# Working Through Edits to a Nanobody Against a CZB Domain

The target is a CZB domain-containing protein from Polyangiaceae bacterium; CZB domains are zinc-binding domains found in bacterial chemoreceptors and related proteins. The binder is a nanobody, a single antibody domain that reaches its target mainly through three loops, the CDRs. Residue numbers simply run in sequence along each chain as printed.

Target sequence: MKVDDAIAAHSKWKQRLKAYVDGSSKEKLSCDVVGKDDQCDLGRWLHSNDAKKLGAKAAELIPAHAEFHRCAADIVRCADHGKKAEAESKLAMGKDFSVVSAKVVTMLSALRAIMP

Starting nanobody: QVQLVESGGGSVQAGGSLRLSCAASGNTLSDYAIGWFRQAPGKEREGVAALSSGGEYTYYADSVKGRFTVSLDNAKNTVYLQMNSLKPEDTALYYCAADEPGFDSNLLVYNPDYYWGQGTQVTVSA

Backbone model:
Amino acid sequence: MKVDDAIAAHSKWKQRLKAYVDGSSKEKLSCDVVGKDDQCDLGRWLHSNDAKKLGAKAAELIPAHAEFHRCAADIVRCADHGKKAEAESKLAMGKDFSVVSAKVVTMLSALRAIMP
Amino acid sequence: QVQLVESGGGSVQAGGSLRLSCAASGNTLSDYAIGWFRQAPGKEREGVAALSSGGEYTYYADSVKGRFTVSLDNAKNTVYLQMNSLKPEDTALYYCAADEPGFDSNLLVYNPDYYWGQGTQVTVSA
């Protein structure tokens, strides 16, 4: 797993969600798929033997990454049910998704320091 | 840019099997995340199977899990979609798609900015 690729992929999610909420996105997001933390390479890697060998730093990332996906899925669900204002609020700086996204990126950066 | 060519489509009876191929020239497919999409008449294009960069992880839509298998042959620079236990609802135009190297994209999500092939028709009769 390349940590910089995982950071890049997860950092793009805020822009993807903004475009989805405002209706300019051509992506077809599903809250059921988005909410699954094992539908991305980072999620698959976190449950691998290689990640387990890295100890607590990798283990702590598992619940933060799961929360990232839950928050993203909740925003998609709000947008799909016509709750645009609620989706925008959850996406705003200092709120649900933005907080957990920053946490995941910070934890990935710390993990990069102990990976080969 | 990567250029993709699908092949292997055709007509088959329900319960049958087909193997689709997605070949590229000039680019190494293992550097890309690769996805298979399908579009039935009157429906939007949907992701059915995907392969991460380097072929490390596979992803499947629930509707095809256990029936479809995506794989990469590095020597032939070709990605395959093995489709077993085919149903009439699998009838569609099937496309392969690639995303920029180095991105952790789940190519079950449609995006018009992927590199797209021209598609190959699969028809499953009852």

Every structure and outcome here is computed, by comparing how a structure prediction model rates each interface; nothing is measured.

In the starting model, CDR2 lies over the target stretch from Gln39 to Trp45. The binder's Tyr57 rests against Asp41, Arg44 and Trp45, while its Tyr59 covers Gln39, Cys40 and Arg44 and hydrogen-bonds to Asp41 and to the backbone of Cys40 and Asp41. The backbone of binder Thr58 hydrogen-bonds to Arg44. In CDR3, Phe103 sits on target Lys12, Asn106 hydrogen-bonds to the backbone of Gln39, Val109 meets Glu27 and Leu29, and Pro112 meets Lys26. Two framework residues add salt bridges: Glu44 to target Lys28, and Asp62 to target Lys36.

Each candidate below is compared with the reference, meaning the best design so far.

## 1. S52F

What is the binding verdict on S52F, an edit in CDR2?

Unfavorable: the model predicts weaker binding, and the starting design stays the reference. Ser52 makes only slight contact with target Asp41. The model finds no dependable placement for Phe52. A likely reason is that a large, greasy ring gains little beside a charged aspartate.

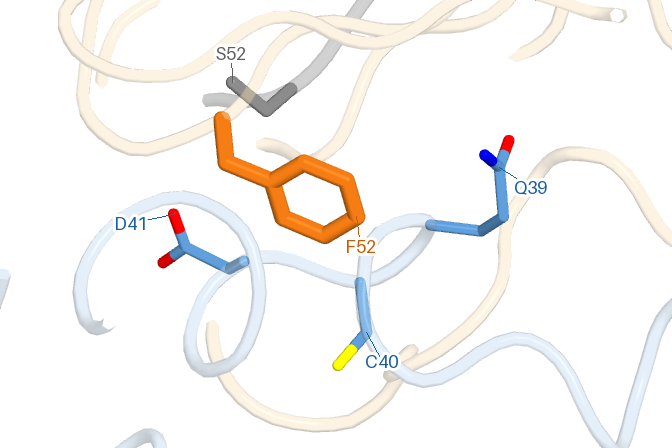
Close-up of S52F, with the old side chain gray, the new one orange and target residues Gln39, Cys40 and Asp41 blue. Each close-up shows one of several predicted models, with close polar atoms joined by dashes; the description keeps to bonds found in a majority of the models.

## 2. Y59I and D104S

Suppose one must decide whether to order the candidate carrying Y59I in CDR2 and D104S in CDR3. Does it bind better or worse than the reference?

Worse; binding is predicted to drop, so the reference is unchanged. Tyr59 combines broad contact across Gln39, Cys40 and Arg44 with hydrogen bonds around Asp41, whereas Asp104 only grazes Ala9 and Cys40. Neither replacement is placed with confidence. Isoleucine has no polar group to replace tyrosine's hydrogen bonds, which probably hurts, but the share due to D104S cannot be separated.

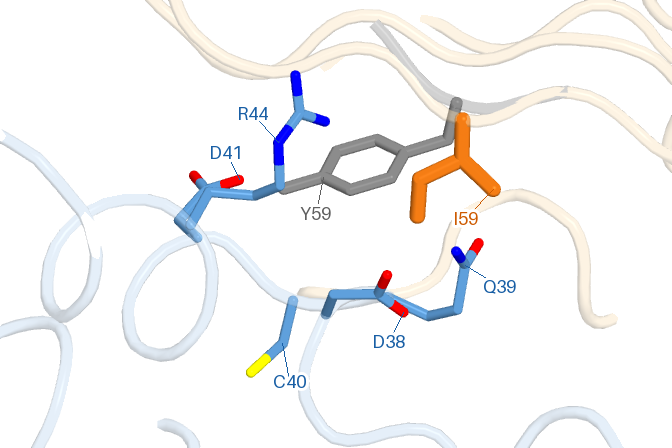
Close-up of Y59I, the variant laid onto the earlier design's pose, with target residues Asp38 to Asp41 and Arg44.

## 3. Y59R

Does Y59R alone, at the same CDR2 position, bring about stronger binding than the reference?

No, binding is predicted to weaken, and the reference stands. This time the tyrosine is the only residue changed. Its contacts with Gln39, Cys40 and Arg44, and its hydrogen bonds to Asp41 and the neighboring backbone, give way to an arginine the model cannot place reliably. Arginine can form hydrogen bonds and carries a charge opposite to Asp41's, but it lacks the aromatic ring and brings a like charge toward target Arg44, a plausible reason for the loss.

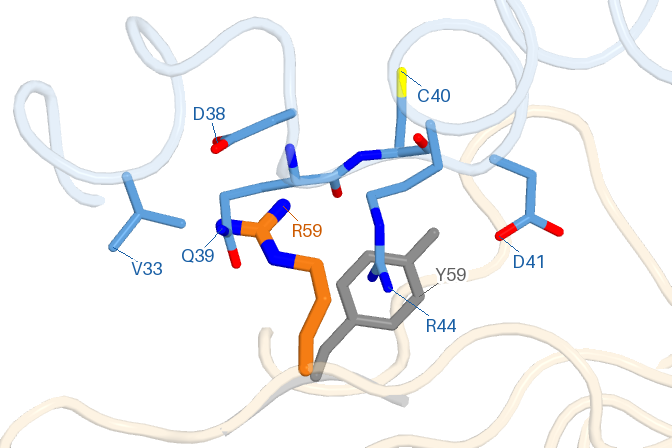
Close-up of Y59R, the variant laid onto the earlier design's pose, with target residues including Gln39, Cys40, Asp41 and Arg44.

## 4. S52Y and V109H

Should the pair S52Y, in CDR2, and V109H, in CDR3, go into the affinity-maturation round?

No; the pair is expected to undermine binding, and the reference is kept. Ser52 again starts with little more than a brush against Asp41, while Val109 lies against Glu27 and Leu29. Both new side chains are left without a trustworthy position. Histidine is more polar than valine and so perhaps a poorer partner for Leu29, though the pairing hides which edit costs more.

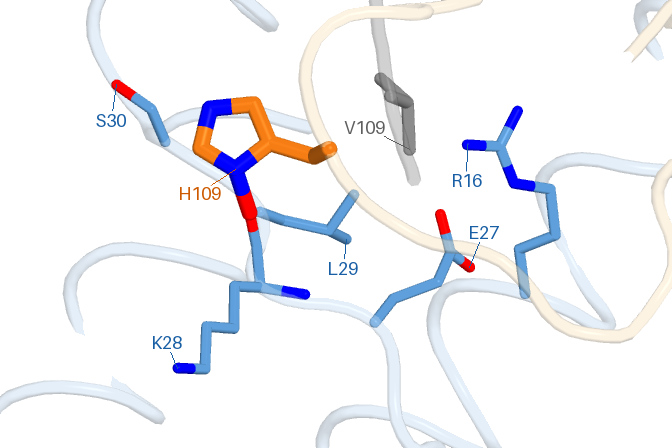
Close-up of V109H, with target residues Arg16 and Glu27 to Ser30.

## 5. Y57R and L108I

What is the binding verdict on Y57R in CDR2 together with L108I in CDR3?

Unfavorable: weaker binding is predicted, and the reference does not move. Tyr57 lies across Asp41, Arg44 and Trp45; Leu108 has only a marginal contact with Gln39. The model is unsure where either replacement goes. Losing the tyrosine ring beside Trp45 is the likelier cost, because Leu108 had little contact to lose, but this candidate does not isolate it.

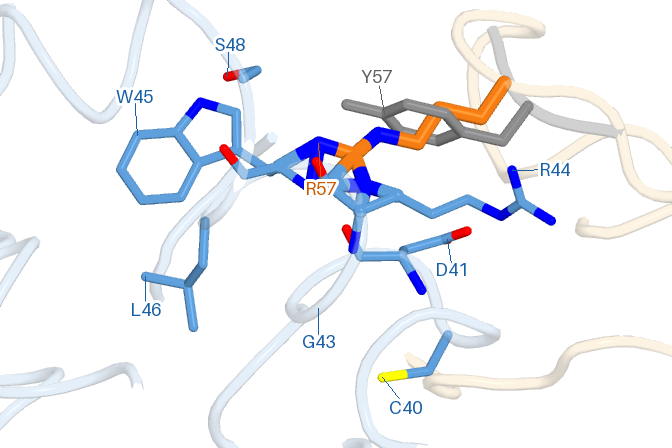
Close-up of Y57R, with target residues including Asp41, Arg44 and Trp45.

## 6. Y57H and Y59Q

Here both CDR2 tyrosines change at once, through Y57H and Y59Q. Is the candidate a better or worse binder than the reference?

Worse; the model expects binding to drop, and the reference remains. Together the two tyrosines cover the target from Gln39 to Trp45. Neither His57 nor Gln59 takes up a well-defined position there. Histidine keeps a ring, but a smaller and more polar one, and glutamine keeps polarity without any ring. Either change could explain the loss.

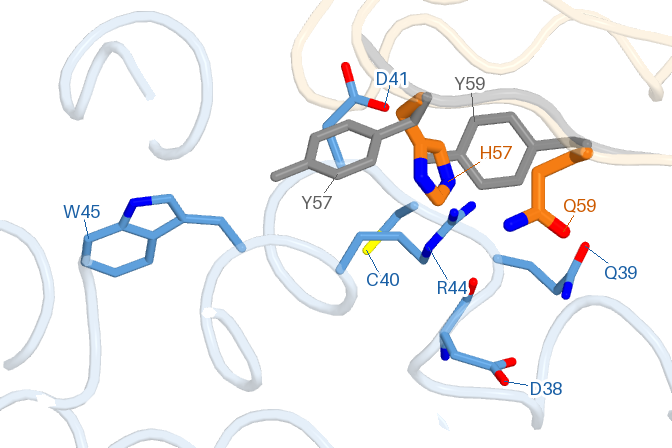
Close-up of Y59Q and Y57H, the variant laid onto the earlier design's pose, with target residues including Gln39, Asp41, Arg44 and Trp45.

## 7. T58V and L108A

Does combining T58V in CDR2 with L108A in CDR3 bring about stronger binding than the reference?

No, the prediction is weaker binding, so the reference carries on. Thr58 contributes through its backbone, which hydrogen-bonds to Arg44, and Leu108 touches Gln39 only lightly. The model has no firm position for Val58 or Ala108. Since valine still has a backbone, the side-chain change alone does not explain the result, and neither edit can be blamed on its own.

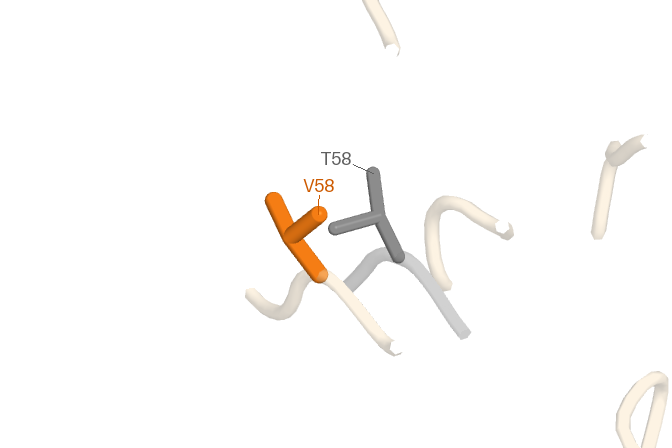
Close-up of T58V, where no target residue is close enough to be drawn.

## 8. N106R

Should N106R, in CDR3, go into the affinity-maturation round?

Yes; it is predicted to boost binding, and the N106R design becomes the reference. The contacts do not explain why. Asn106 hydrogen-bonds to the backbone of Gln39, and Arg106 gives that up for faint contact with Arg16 and Glu27. Attraction to the negative Glu27 may help, but the positive Arg16 is just as near, so the reason stays open.

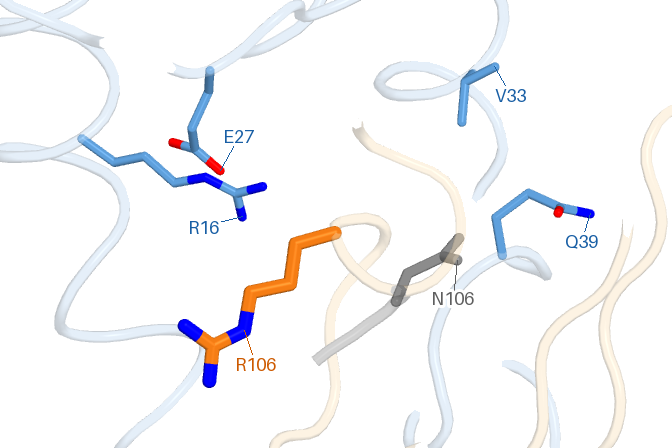
Close-up of N106R, with target residues Arg16, Glu27, Val33 and Gln39.

## 9. Y57D

What is the binding verdict on Y57D, a single edit in CDR2?

Strongly unfavorable: much weaker binding is predicted, and the N106R design stays the reference. Tyr57 again covers Asp41, Arg44 and Trp45, and the model finds no secure place for Asp57. Aspartate is small and charged, so it cannot replace the aromatic surface against Trp45, and it adds a negative charge near Asp41. With no second edit, the loss belongs to this position.

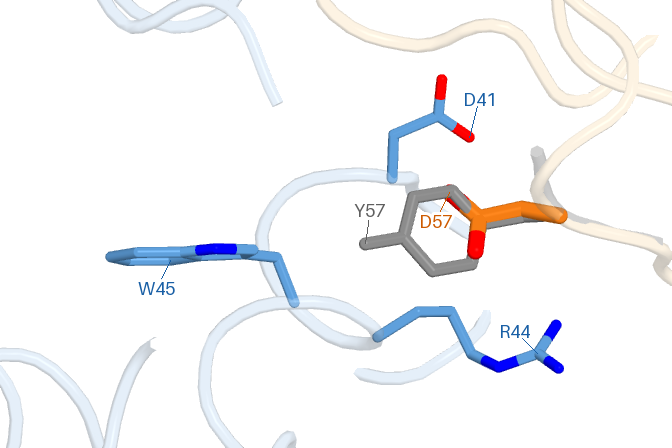
Close-up of Y57D, the variant laid onto the earlier design's pose, with target residues Asp41, Arg44 and Trp45.

## 10. G102P and V109M

Is it worth ordering the candidate with G102P and V109M, both in CDR3? Does it bind better or worse than the reference?

Better; binding is predicted to improve, and this design becomes the reference. Gly102 has no steady contact with the target, while Pro102 rests on Asp5 and Ala8. Val109 touches Leu29; Met109 reaches Leu29, Ser30, Val33 and Val34. Nearby, binder Asn111 gains contact with Glu27 and Phe103 loses its contact with Asp5. More apolar surface against apolar target residues is a reasonable explanation, but the credit is shared between the edits.

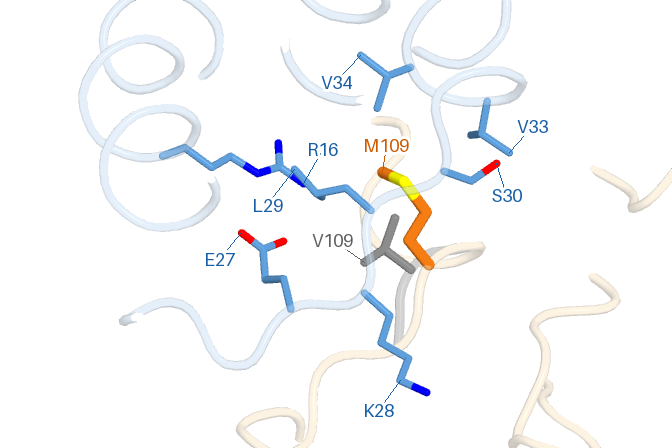
Close-up of V109M, with target residues including Leu29, Ser30, Val33 and Val34.

## 11. T58H

Does T58H, in CDR2, bring about stronger binding than the reference?

No; predicted binding matches the reference, which is kept. The backbone of residue 58 hydrogen-bonds to Arg44 both before and after the edit. Because that contact does not depend on the side chain, swapping threonine for histidine plausibly changes little.

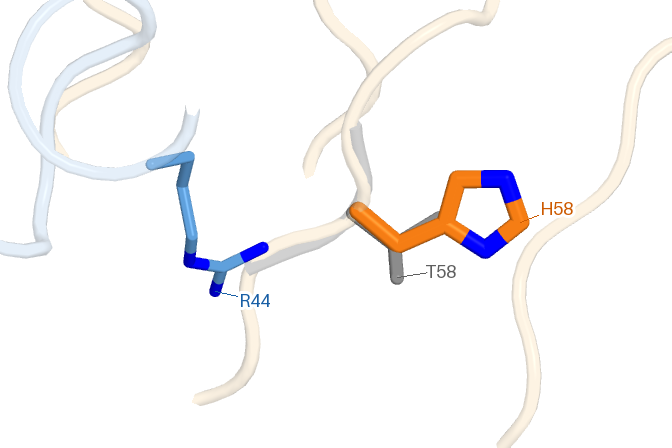
Close-up of T58H, with target residue Arg44.

## 12. P102S

Should P102S, in CDR3, go into the affinity-maturation round?

No; it is predicted to undermine binding severely, and the reference keeps its proline. Pro102 sits against Asp5 and Ala8, whereas Ser102 has no position the model trusts. Serine is smaller and more polar, so it probably offers less to Ala8. As a lone edit, it shows that proline matters in this background.

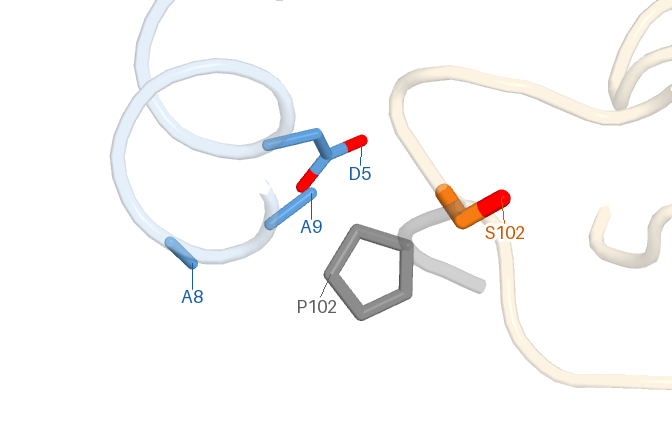
Close-up of P102S, with target residues Asp5, Ala8 and Ala9.

## 13. Y59M and S105D

What is the binding verdict on Y59M in CDR2 with S105D in CDR3?

Strongly unfavorable: far weaker binding is predicted, and the reference holds. Tyr59 still has its broad contacts and its hydrogen bonds around Asp41, while Ser105 lies against Gln39. Neither Met59 nor Asp105 settles convincingly. Methionine is apolar and has no ring, so it cannot supply tyrosine's mix of contacts, though S105D may add to the loss.

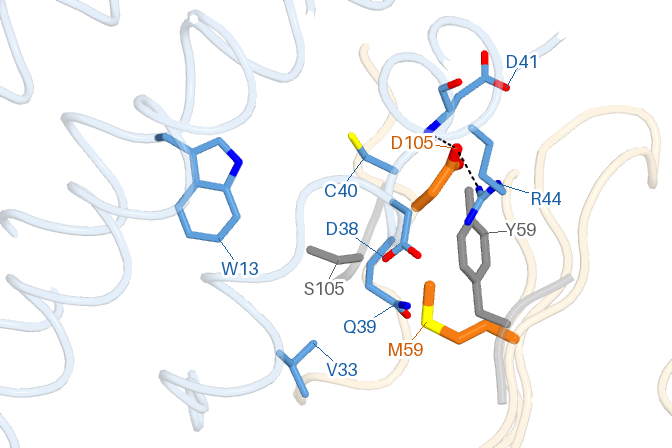
Close-up of Y59M and S105D, with target residues including Gln39, Cys40, Asp41 and Arg44.

## 14. S105Q and R106T

Would one order the candidate with S105Q and R106T, neighbors in CDR3? Is it better or worse than the reference?

Better; predicted binding improves, and this design becomes the reference. Ser105 rests on Gln39, and Arg106 lies against Arg16 despite their like charges. After the edits, Gln105 hydrogen-bonds to Arg16, and Thr106 both touches Gln39 and hydrogen-bonds to its backbone. Replacing a charge clash with neutral, polar contacts is a sensible reading, but the edits are not tested apart.

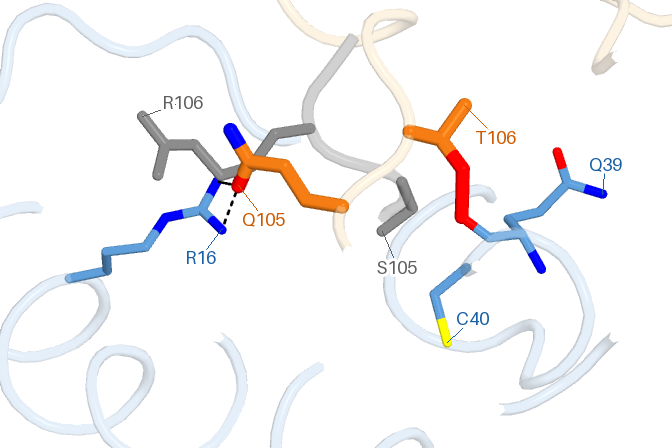
Close-up of R106T and S105Q, the old binder laid onto the new pose, with target residues Arg16, Gln39 and Cys40.

## 15. P102G and M109L

Does the CDR3 pair P102G and M109L bring about stronger binding than the reference?

No, binding is predicted to weaken greatly, and the reference stays. Pro102 gives up its contacts with Asp5 and Ala8, since Gly102 has no steady contact at all. Leu109 keeps Leu29 and Val33 but loses Ser30 and Val34. Less apolar surface probably costs binding at both places; how much is due to leucine remains unknown.

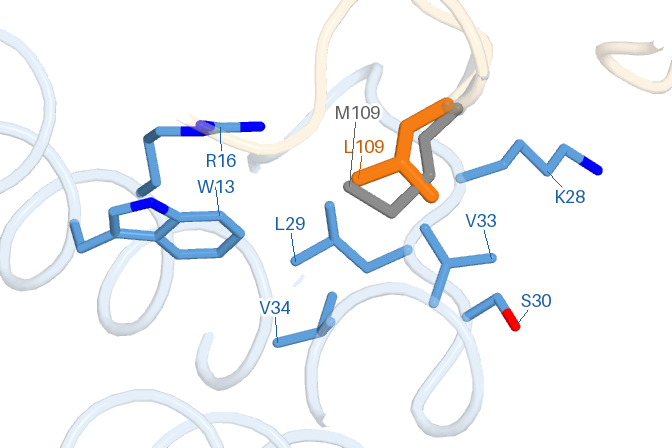
Close-up of M109L, with target residues including Leu29, Ser30, Val33 and Val34.

## 16. Y57G and F103Y

Should Y57G, in CDR2, and F103Y, in CDR3, go into the affinity-maturation round together?

No; the pair is predicted to undermine binding badly, and the reference is not replaced. Tyr57 covers Asp41, Arg44 and Trp45, but Gly57 merely grazes Arg44. Phe103 brushes Asp5 and Ala9, and Tyr103 only Ala9. Elsewhere, binder Glu56 loses its hydrogen bond to the backbone of Met1, and Thr58 its backbone hydrogen bond to Arg44. Glycine has no side chain to fill tyrosine's place, the likeliest source of the damage, although F103Y is not isolated.

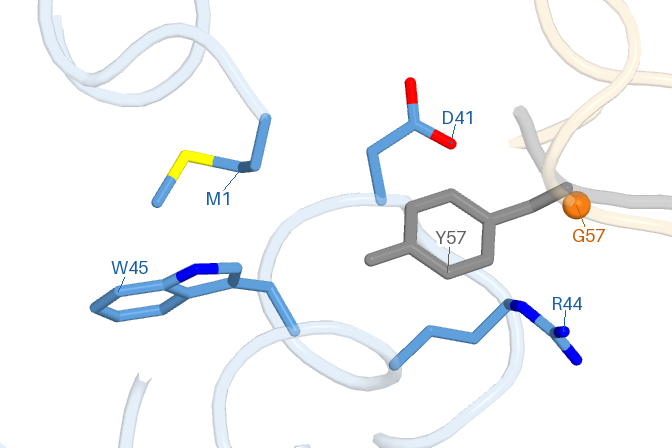
Close-up of Y57G, with target residues Met1, Asp41, Arg44 and Trp45.

## The best design and what this target wants

The best design is the one reached with S105Q and R106T. Relative to the start it carries G102P, S105Q, N106T and V109M, and its predicted binding is far stronger.

Final nanobody: QVQLVESGGGSVQAGGSLRLSCAASGNTLSDYAIGWFRQAPGKEREGVAALSSGGEYTYYADSVKGRFTVSLDNAKNTVYLQMNSLKPEDTALYYCAADEPPFDQTLLMYNPDYYWGQGTQVTVSA

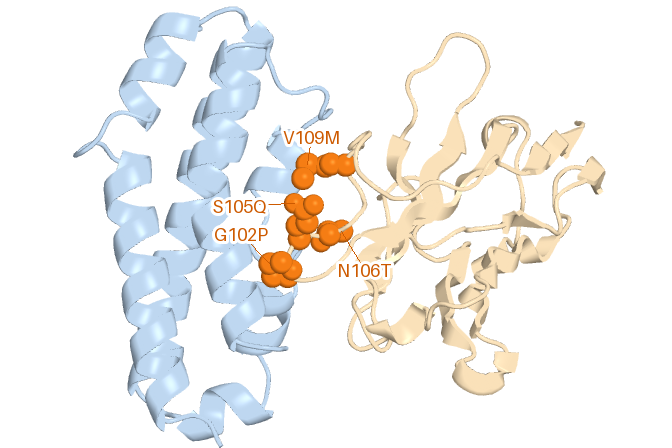
The whole final complex, target pale blue and binder pale orange, with the side chains that differ from the start as orange spheres.

The predictions favor keeping tyrosine at binder positions 57 and 59. Position 57 faces Asp41, Arg44 and Trp45, and every replacement tried there, whether charged, smaller or absent, comes with a predicted loss; aspartate does so alone. Position 59 needs a ring and a polar group together to cover Gln39, Cys40 and Arg44 and to hydrogen-bond around Asp41. Arginine fails there alone, while isoleucine, glutamine and methionine fail in company.

In CDR3, position 102 favors proline against Asp5 and Ala8, with serine a clear step back. Position 109 appears to suit a long, apolar side chain facing Leu29, Val33 and Val34; methionine is the best seen, though it is never tested alone. Neutral, polar residues at 105 and 106 suit Arg16 and Gln39, but glutamine and threonine earn their place only as a pair. Arginine at 106 also improves on asparagine, so that position allows more than one answer.

Position 58 works through its backbone and tolerates histidine; the loss seen with valine is tangled with a second edit. In the final model, Asp104 also hydrogen-bonds to His10 and to the backbone of Asp41 and Leu42, and Asp62 keeps its salt bridge to Lys36, so both are sensible to retain, although Asp104 is only tested in a pair and Asp62 never.

What the predictions advise against is trading away the CDR2 tyrosines, opening a gap at position 102, or placing a bulky aromatic at position 52, where phenylalanine alone weakens the modelled interface.